# Reading a nanobody interface on a ParE toxin

The starting design is a nanobody, a single antibody domain of 116 residues, and its target is toxin ParE1/3/4 from Micrococcales. At the outset, the model cannot place the nanobody on the toxin with any confidence. Every structure and outcome here is a computed prediction, and none is a laboratory measurement.

Target sequence: MSVRRVVTSASADEDILGAIDYYVLSGAIDAASGFIDALQDAKDLIAEFPAIGSSRFALETEILDLRDVGVKRFPFIIFYTDDADAVRIHRVLHNSRDLPVGLAGA

Starting nanobody: EVQLVESGGGQVETGGSLRLSCQASGSISSLYLMAWFRQRPGKEREFVATIFWAKDRTTYGSSVKGRFTISRDNAKSTVYLQMNSLKPEDTAVYYCYALGTGIRSWGQGTQVTVSS

The predicted pose of the binder on its target:
């Protein structure tokens, strides 16, 4: 198996920054650090196994190649596609606050 | 490993200004952001400001917004905190913090004292 290049969209970058800002602003520095580590672990996972993510939201969003994987121990879900040039992360959304409104803008 | 060296602390009158600097060295290529925190006497360490290393994104604590400005000079691997309109309640030890993949580093702290 070859490891795929993983890239983040501008929207995903803003989602990630918002999550980090939230944890830092609330004084939860360990949570911000843990989130960054768990996010990197999830990126590494989909780089090696792009097909591992769930297709649960593909039908609901009518984005047939959409997959998702959770950020372990954090209430965030990575939404991505396995594109020809890279695995592309489109959003990193809080599972109880941002769904399905966040996906509507995909 | 990232090392952080803070400078610029000192004593200043109410209404005055100070500029803190934090120079990062080591393996900074995996850095996501740098931040300033402070610990006021008898209080827990609290958030002051963040700046992302690869983006022009900043965030401020509510008590300093509009008075403090965080900035960076990536060529010098340095982050600055410009502190204007200082108040006695800004008296604290200010800490620089670096966060990234495999990076969680604190500086030694620099004392800022704002006199009445």
């Amino acid at each position: 198996m070859s490891v795929r290049r993983v890239v983040t969209s501008a929207s995903a970058d803003e989602d990630i920054l918002g999550a980090i800002d939230y944890y830092v602003l609330s004084g939860a520095i360990d949570a911000a650090s843990g989130f960054i580590d768990a996010l990197q672990d999830a990126k590494d996972l989909i780089a090696e196994f792009p097909a591992i993510g769930s297709s649960r939201f593909a039908l609901e969003t009518e984005i047939l190649d959409l997959r998702d994987v959770g950020v372990k121990r954090f209430p965030f879900i990575i939404f991505y596609t396995d594109d020809a040039d890279a695995v592309r992360i489109h959003r990193v959304l809080h599972n109880s606050r941002d769904l399905p409104v966040g996906l509507a803008g995909a | 490993e990232v090392q952080l060296v803070e400078s610029g602390g000192g004593q200043v009158e109410t209404g005055g200004s100070l500029r803190l600097s934090c120079q990062a060295s080591g393996s900074i290529s995996s850095l996501y952001l740098m931040a300033w925190f402070r610990q006021r006497p008898g209080k827990e360490r609290e958030f002051v400001a963040t700046i992302f290393w690869a983006k022009d994104r900043t965030t401020y604590g509510s008590s300093v917004k509009g008075r403090f400005t965080i900035s960076r000079d990536n060529a010098k691997s340095t982050v600055y905190l410009q502190m204007n309109s200082l108040k006695p309640e800004d008296t604290a030890v200010y800490y620089c913090y670096a966060l990234g993949t495999g990076i969680r580093s604190w500086g030694q702290g620099t004392q800022v004292t704002v006199s009445s």

Residues are numbered sequentially along each chain, without an antibody numbering scheme. Each mutant is made from the best design so far and compared with it. Replacements are always in the binder, whose variable loops are CDR1, CDR2 and CDR3.

## 1. Arg104Lys

We begin in CDR3, exchanging one positively charged side chain for another. With no reliable pose, Arg104 has no contacts we can assign.

Engineered into the starting design, Arg104Lys leaves predicted binding about the same. The pose is still uncertain, so we learn little about this position, and the replacement is not kept.

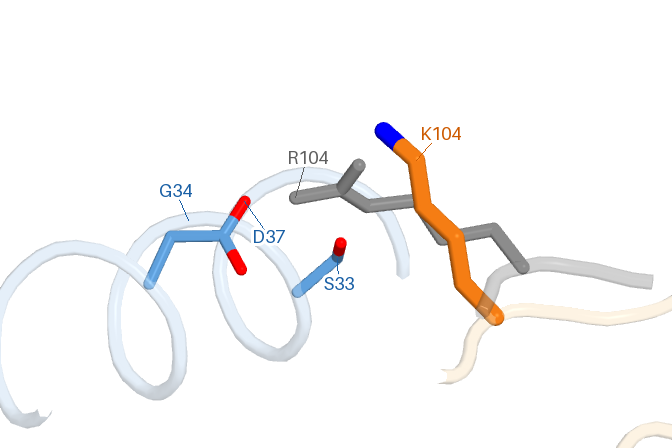
Arg104Lys near target Ser33, Gly34 and Asp37, with the old side chain in gray, the new one in orange and target residues in blue. Each close-up shows one of several predicted models, with close polar atoms joined by dashes; the text goes by what most predictions agree on, which may be fewer bonds.

## 2. Phe52Tyr

This replacement adds a hydroxyl to an aromatic ring in CDR2. The contacts of Phe52 are likewise unknown.

Predicted binding with Phe52Tyr improves, and this mutant becomes the best design so far. A pose now emerges in which Tyr52 lies against target Leu17 and Asp21, hydrogen bonding to Asp21 and to the backbone of Leu17. The likely lesson is that a ring supplies packing surface, while an added polar group helps fix its position.

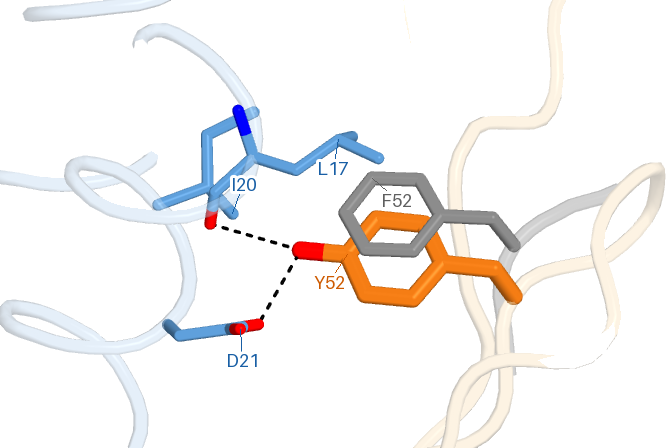
Phe52Tyr beside target Leu17, Ile20 and Asp21.

## 3. Arg57Lys

Binder Arg57, also in CDR2, forms salt bridges with target Glu14 and Asp21 and rests against Leu17. Lysine offers the same charge on a shorter side chain.

The Arg57Lys mutant is predicted to be a weaker binder than the best design so far, and is set aside. Its pose is no longer dependable. Charge alone seems insufficient, perhaps because arginine's broad guanidinium group can span acidic residues two helical turns apart.

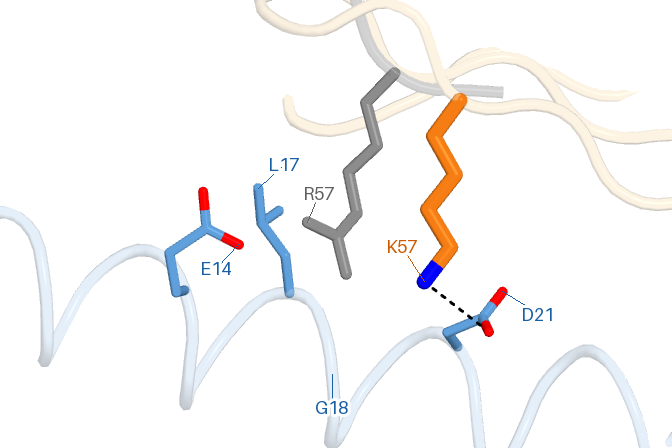
Arg57Lys with target Glu14, Leu17, Gly18 and Asp21.

## 4. Tyr52Arg

Binder Tyr52 both packs against and hydrogen bonds to target Leu17 and Asp21. Here it gives way to a flexible, positive side chain.

The prediction for Tyr52Arg points to a possible loss of affinity, so tyrosine stays. The model cannot settle on a pose. Arginine could in principle pair with Asp21, but it probably cannot reproduce the fit of a rigid ring bearing a hydroxyl.

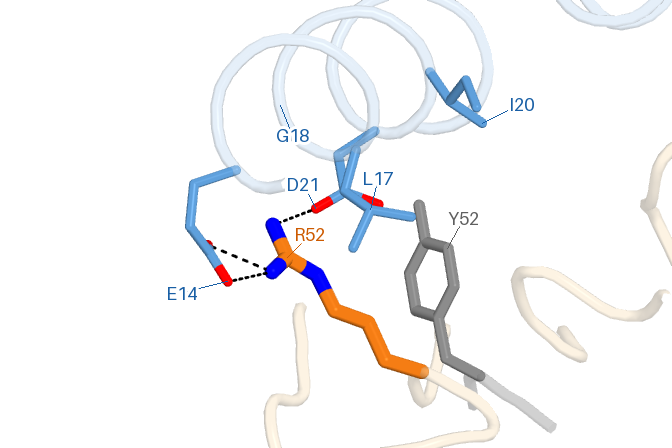
Tyr52Arg with target Glu14, Leu17, Gly18, Ile20 and Asp21.

## 5. Gly100Phe

Binder Gly100, in CDR3, only grazes target Ile36. Phenylalanine puts a large ring where there was no side chain.

In the modelled complex, Gly100Phe reduces affinity and is dropped. No trustworthy pose remains to show why. One possibility is that the loop needs glycine's small size or backbone freedom.

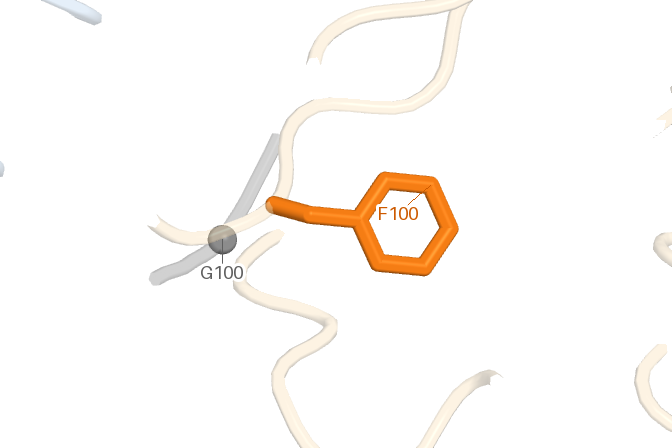
Gly100Phe, with no target residue near enough to be drawn.

## 6. Leu99Phe

The neighboring binder residue, Leu99, sits against target Ser33 and Ile36. Phenylalanine is also hydrophobic, but larger and flatter.

With Leu99Phe, the design is expected to bind less well than the best design so far, so leucine stays. Again the placement becomes uncertain. The ring may be too bulky for this spot, though we have no contacts to confirm it.

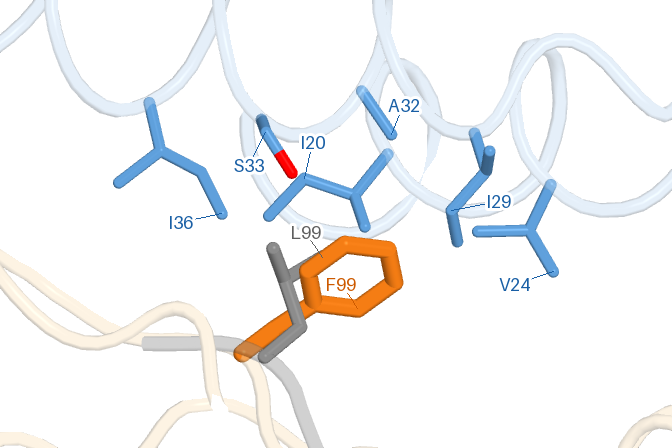
Leu99Phe among target Ile20, Val24, Ile29, Ala32, Ser33 and Ile36.

## 7. Arg57Gln

We return to binder Arg57, which links target Glu14 and Asp21 across Leu17. Glutamine can donate hydrogen bonds but is shorter and neutral.

Introducing Arg57Gln loosens predicted binding, and it is not adopted. The nanobody loses its well-defined position, plausibly because an amide cannot stand in for the salt bridges.

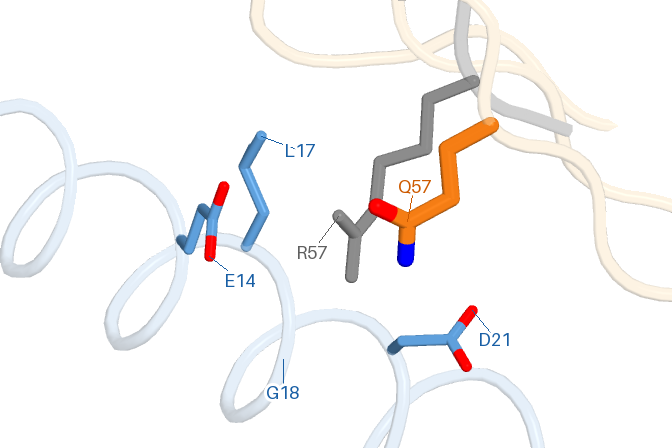
Arg57Gln near target Glu14, Leu17, Gly18 and Asp21.

## 8. Arg57Tyr

Tyrosine now takes the place of Arg57, offering a ring and a hydroxyl to target Glu14, Leu17 and Asp21.

Computed binding with Arg57Tyr worsens, and arginine remains. There is no reliable pose to inspect. The chemistry that helps at position 52 apparently does not transfer to a position that serves both acidic residues.

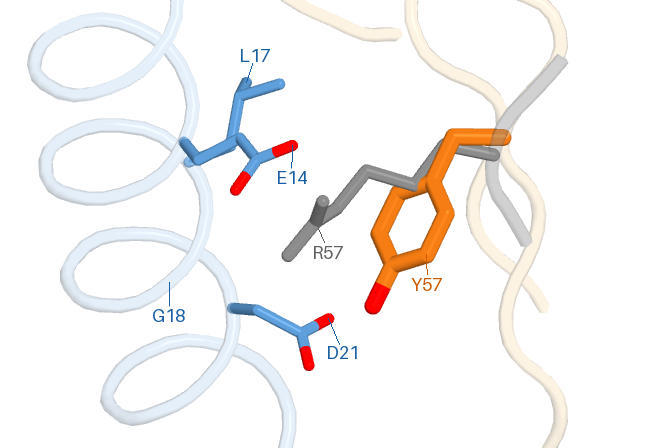
Arg57Tyr facing target Glu14, Leu17, Gly18 and Asp21.

## 9. Gly102Arg and Arg104Lys

This mutant carries two CDR3 replacements. Beforehand, binder Gly102 just brushes target Asp37, and Arg104 leans on Ser33.

The double mutant is predicted to be a stronger binder and becomes the best design so far. Arg102 forms salt bridges with target Asp37 and Asp41, and also engages Asp37 through packing and a backbone hydrogen bond. Lys104 keeps the Ser33 contact and pairs with Asp30, while binder Thr101 now meets target Gln40.

These acidic residues line one helix, so positive charges placed along it plausibly explain the gain. We cannot divide the credit: Arg104Lys is tested alone only in the starting design, which lacks a clear pose, and Gly102Arg has no separate test.

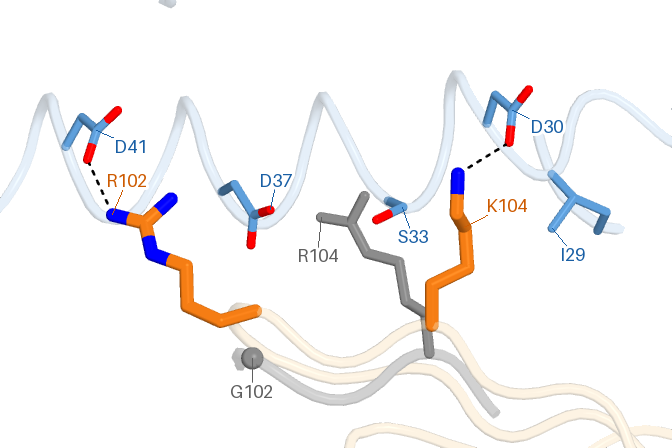
Gly102Arg and Arg104Lys alongside target Ile29, Asp30, Ser33, Asp37 and Asp41.

## 10. Arg57Pro

Binder Arg57 still reaches target Glu14, Leu17 and Asp21. Proline removes its charge and length and constrains the backbone.

For Arg57Pro, the prediction signals a large loss of affinity, and the mutant is discarded. Pro57 makes no lasting contact with the target. Binder Tyr52 also stops packing against Asp21, although binder Thr59 picks up target Leu25. Losing the salt bridges probably does much of the damage, and the disturbance appears to spread within CDR2.

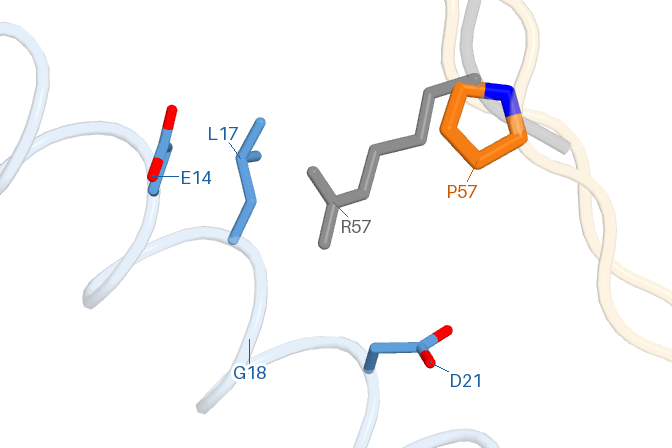
Arg57Pro with target Glu14, Leu17, Gly18 and Asp21.

## 11. Tyr32Leu and Ala54Tyr

In CDR1, binder Tyr32 lies against target Ile20 and Ile36. In CDR2, Ala54 has no persistent target contact. This mutant shrinks the first and enlarges the second.

Together, Tyr32Leu and Ala54Tyr enhance modelled affinity, and both are carried forward. Leu32 retains only the Ile36 contact, and Tyr54 makes no stable contact either. The contacts do not explain the improvement, and neither replacement can be credited alone.

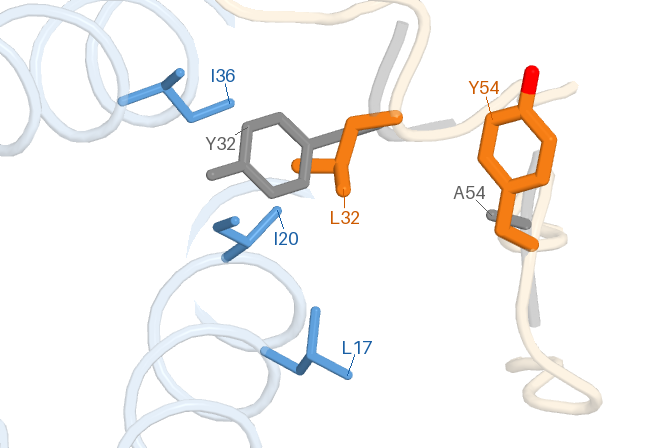
Tyr32Leu and Ala54Tyr with target Leu17, Ile20 and Ile36.

## 12. Arg57Ile

Besides pairing with target Glu14 and Asp21, binder Arg57 covers Leu17. Isoleucine offers a purely hydrophobic side chain there.

With Arg57Ile, predicted binding falls far below that of the best design so far, which stands. Ile57 scarcely reaches Leu17, and the salt bridges are gone. Binder Thr59 again gains target Leu25, but this appears to be poor compensation for arginine's reach and charge.

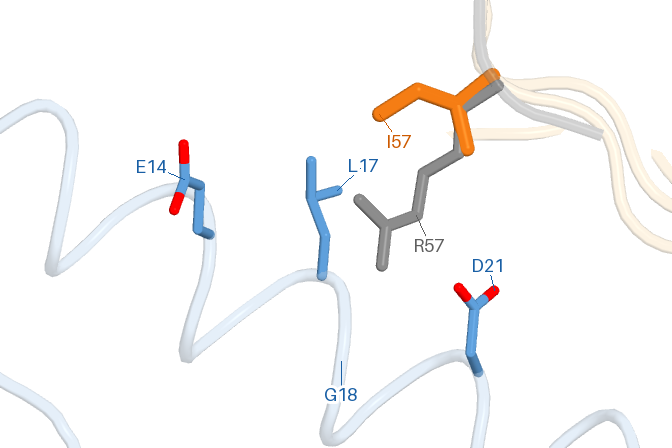
Arg57Ile beside target Glu14, Leu17, Gly18 and Asp21.

## 13. Tyr52Arg in the updated design

This replacement recurs with the changes from mutants 9 and 11 in place. Binder Tyr52 still packs and hydrogen bonds at target Leu17 and Asp21.

In this setting, Tyr52Arg greatly loosens predicted binding and is rejected. Arg52 does touch Leu17 and forms a salt bridge with Asp21. However, binder Thr50 loses target Val24, and binder Trp106 loses target Ile29. A new salt bridge can thus accompany a poorer interface, perhaps because the nanobody sits differently without the tyrosine.

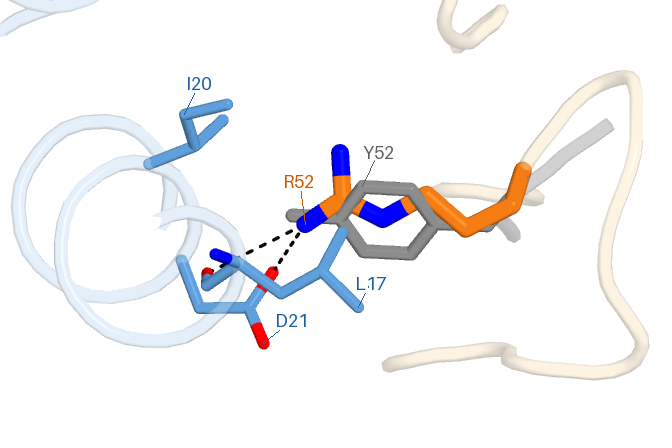
Tyr52Arg against target Leu17, Ile20 and Asp21.

## 14. Arg57His and Thr101Trp

Histidine replaces binder Arg57, the partner of target Glu14, Leu17 and Asp21. At the same time, tryptophan replaces Thr101, which touches target Gln40 from CDR3.

Predicted binding with this pair worsens, and neither is kept. His57 packs against and hydrogen bonds to Asp21 but forms no salt bridge. Trp101 spreads across target Ile16, Ile36, Leu39, Gln40 and Lys43.

Elsewhere, binder Arg102 gains Gln40 and a salt bridge to Asp44 but loses its backbone hydrogen bond to Asp37. Binder Lys55 leaves Leu17, and Thr59 meets Leu25. Losing Arg57 is a plausible cause, given the other mutants at that position, but the effect of Trp101 alone remains unknown.

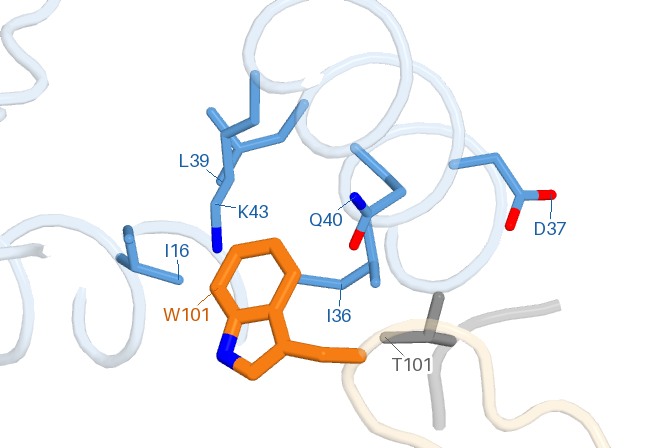
Thr101Trp among target Ile16, Ile36, Asp37, Leu39, Gln40 and Lys43.

## 15. Tyr52Gly

Glycine removes the whole side chain with which binder Tyr52 engages target Leu17 and Asp21.

The Tyr52Gly mutant is predicted to be a much weaker binder than the best design so far, and is not retained. Gly52 holds no consistent contact, although binder Lys55 gains one with target Asp13. Together with the phenylalanine and arginine results, this suggests that the site rewards both the ring and its hydroxyl.

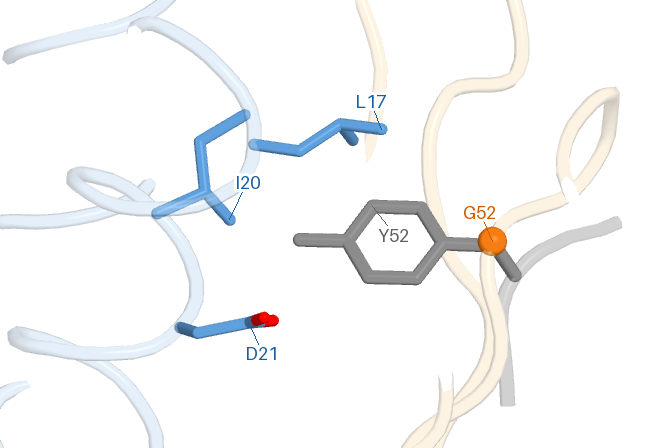
Tyr52Gly near target Leu17, Ile20 and Asp21.

## 16. Tyr97Leu

Binder Tyr97, at the base of CDR3, rests on target Ile29. Leucine is smaller and has no hydroxyl.

For Tyr97Leu, the prediction signals a large gain in affinity, making this the best design so far. Leu97 keeps the Ile29 contact. Binder Lys104 now also reaches Ile29, and framework Phe37 meets Gly27 in a target loop. Meanwhile, binder Leu99 lets go of target Ala32, Ser33 and Ile36. The smaller side chain may allow the region around Ile29 to nestle closer, a fit that seems to outweigh the lost packing.

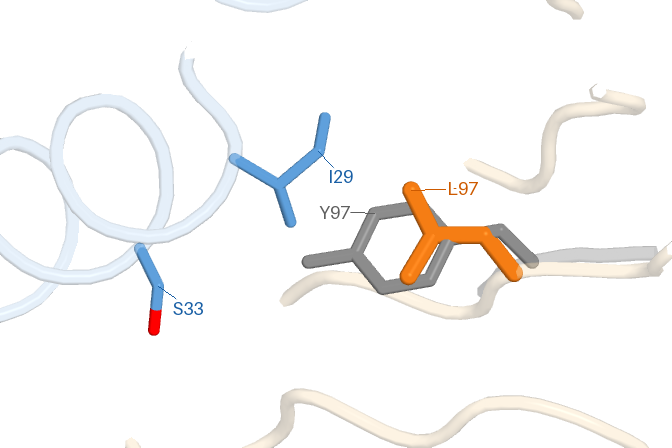
Tyr97Leu beside target Ile29 and Ser33.

## The resulting design

Mutant 16 is the best overall, carrying Tyr32Leu, Phe52Tyr, Ala54Tyr, Tyr97Leu, Gly102Arg and Arg104Lys. It is predicted to bind far better than the starting design, and its interface is modelled with confidence.

Final nanobody: EVQLVESGGGQVETGGSLRLSCQASGSISSLLLMAWFRQRPGKEREFVATIYWYKDRTTYGSSVKGRFTISRDNAKSTVYLQMNSLKPEDTAVYYCLALGTRIKSWGQGTQVTVSS

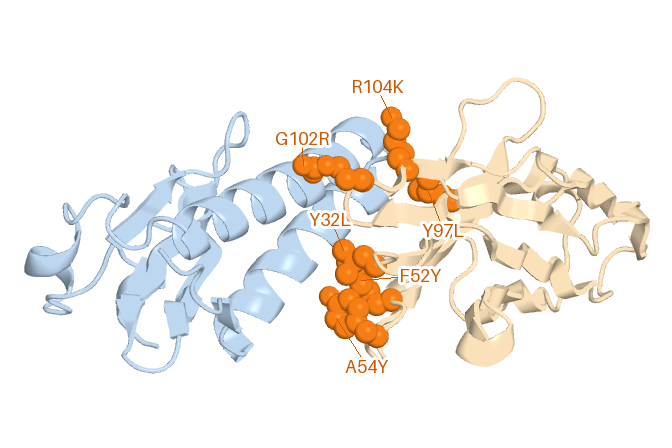
The final complex, with the target in pale blue, the binder in pale orange and side chains that differ from the start as orange spheres.

## What this target wants from a binder

The site is mostly helical, with a hydrophobic middle flanked by acidic residues. At target Glu14, Leu17 and Asp21, the predictions favor binder Tyr52 for combined packing and hydrogen bonding, and Arg57 for its reach to both acids. Binder Lys55 adds packing on Leu17. Along target Asp30, Asp37 and Asp41, they favor the positive pair Arg102 and Lys104, with Thr101 beside Gln40.

In the middle, binder Phe37, Phe47, Thr50, Thr59 and Trp106 cover target Val24, Leu25, Gly27 and Ile29, though none of these binder positions is varied here. The predictions strongly favor leucine over tyrosine at position 97, against Ile29. Leu32 covers target Ile36, but is supported only jointly with Tyr54.

The predictions argue against replacing Tyr52 or Arg57, even with close chemical relatives, and against phenylalanine at 99 or 100, at least in the early design where it is tried. Above all, they favor side chains that fit together with their neighbors, since an added salt bridge or a broader contact can come with weaker predicted binding.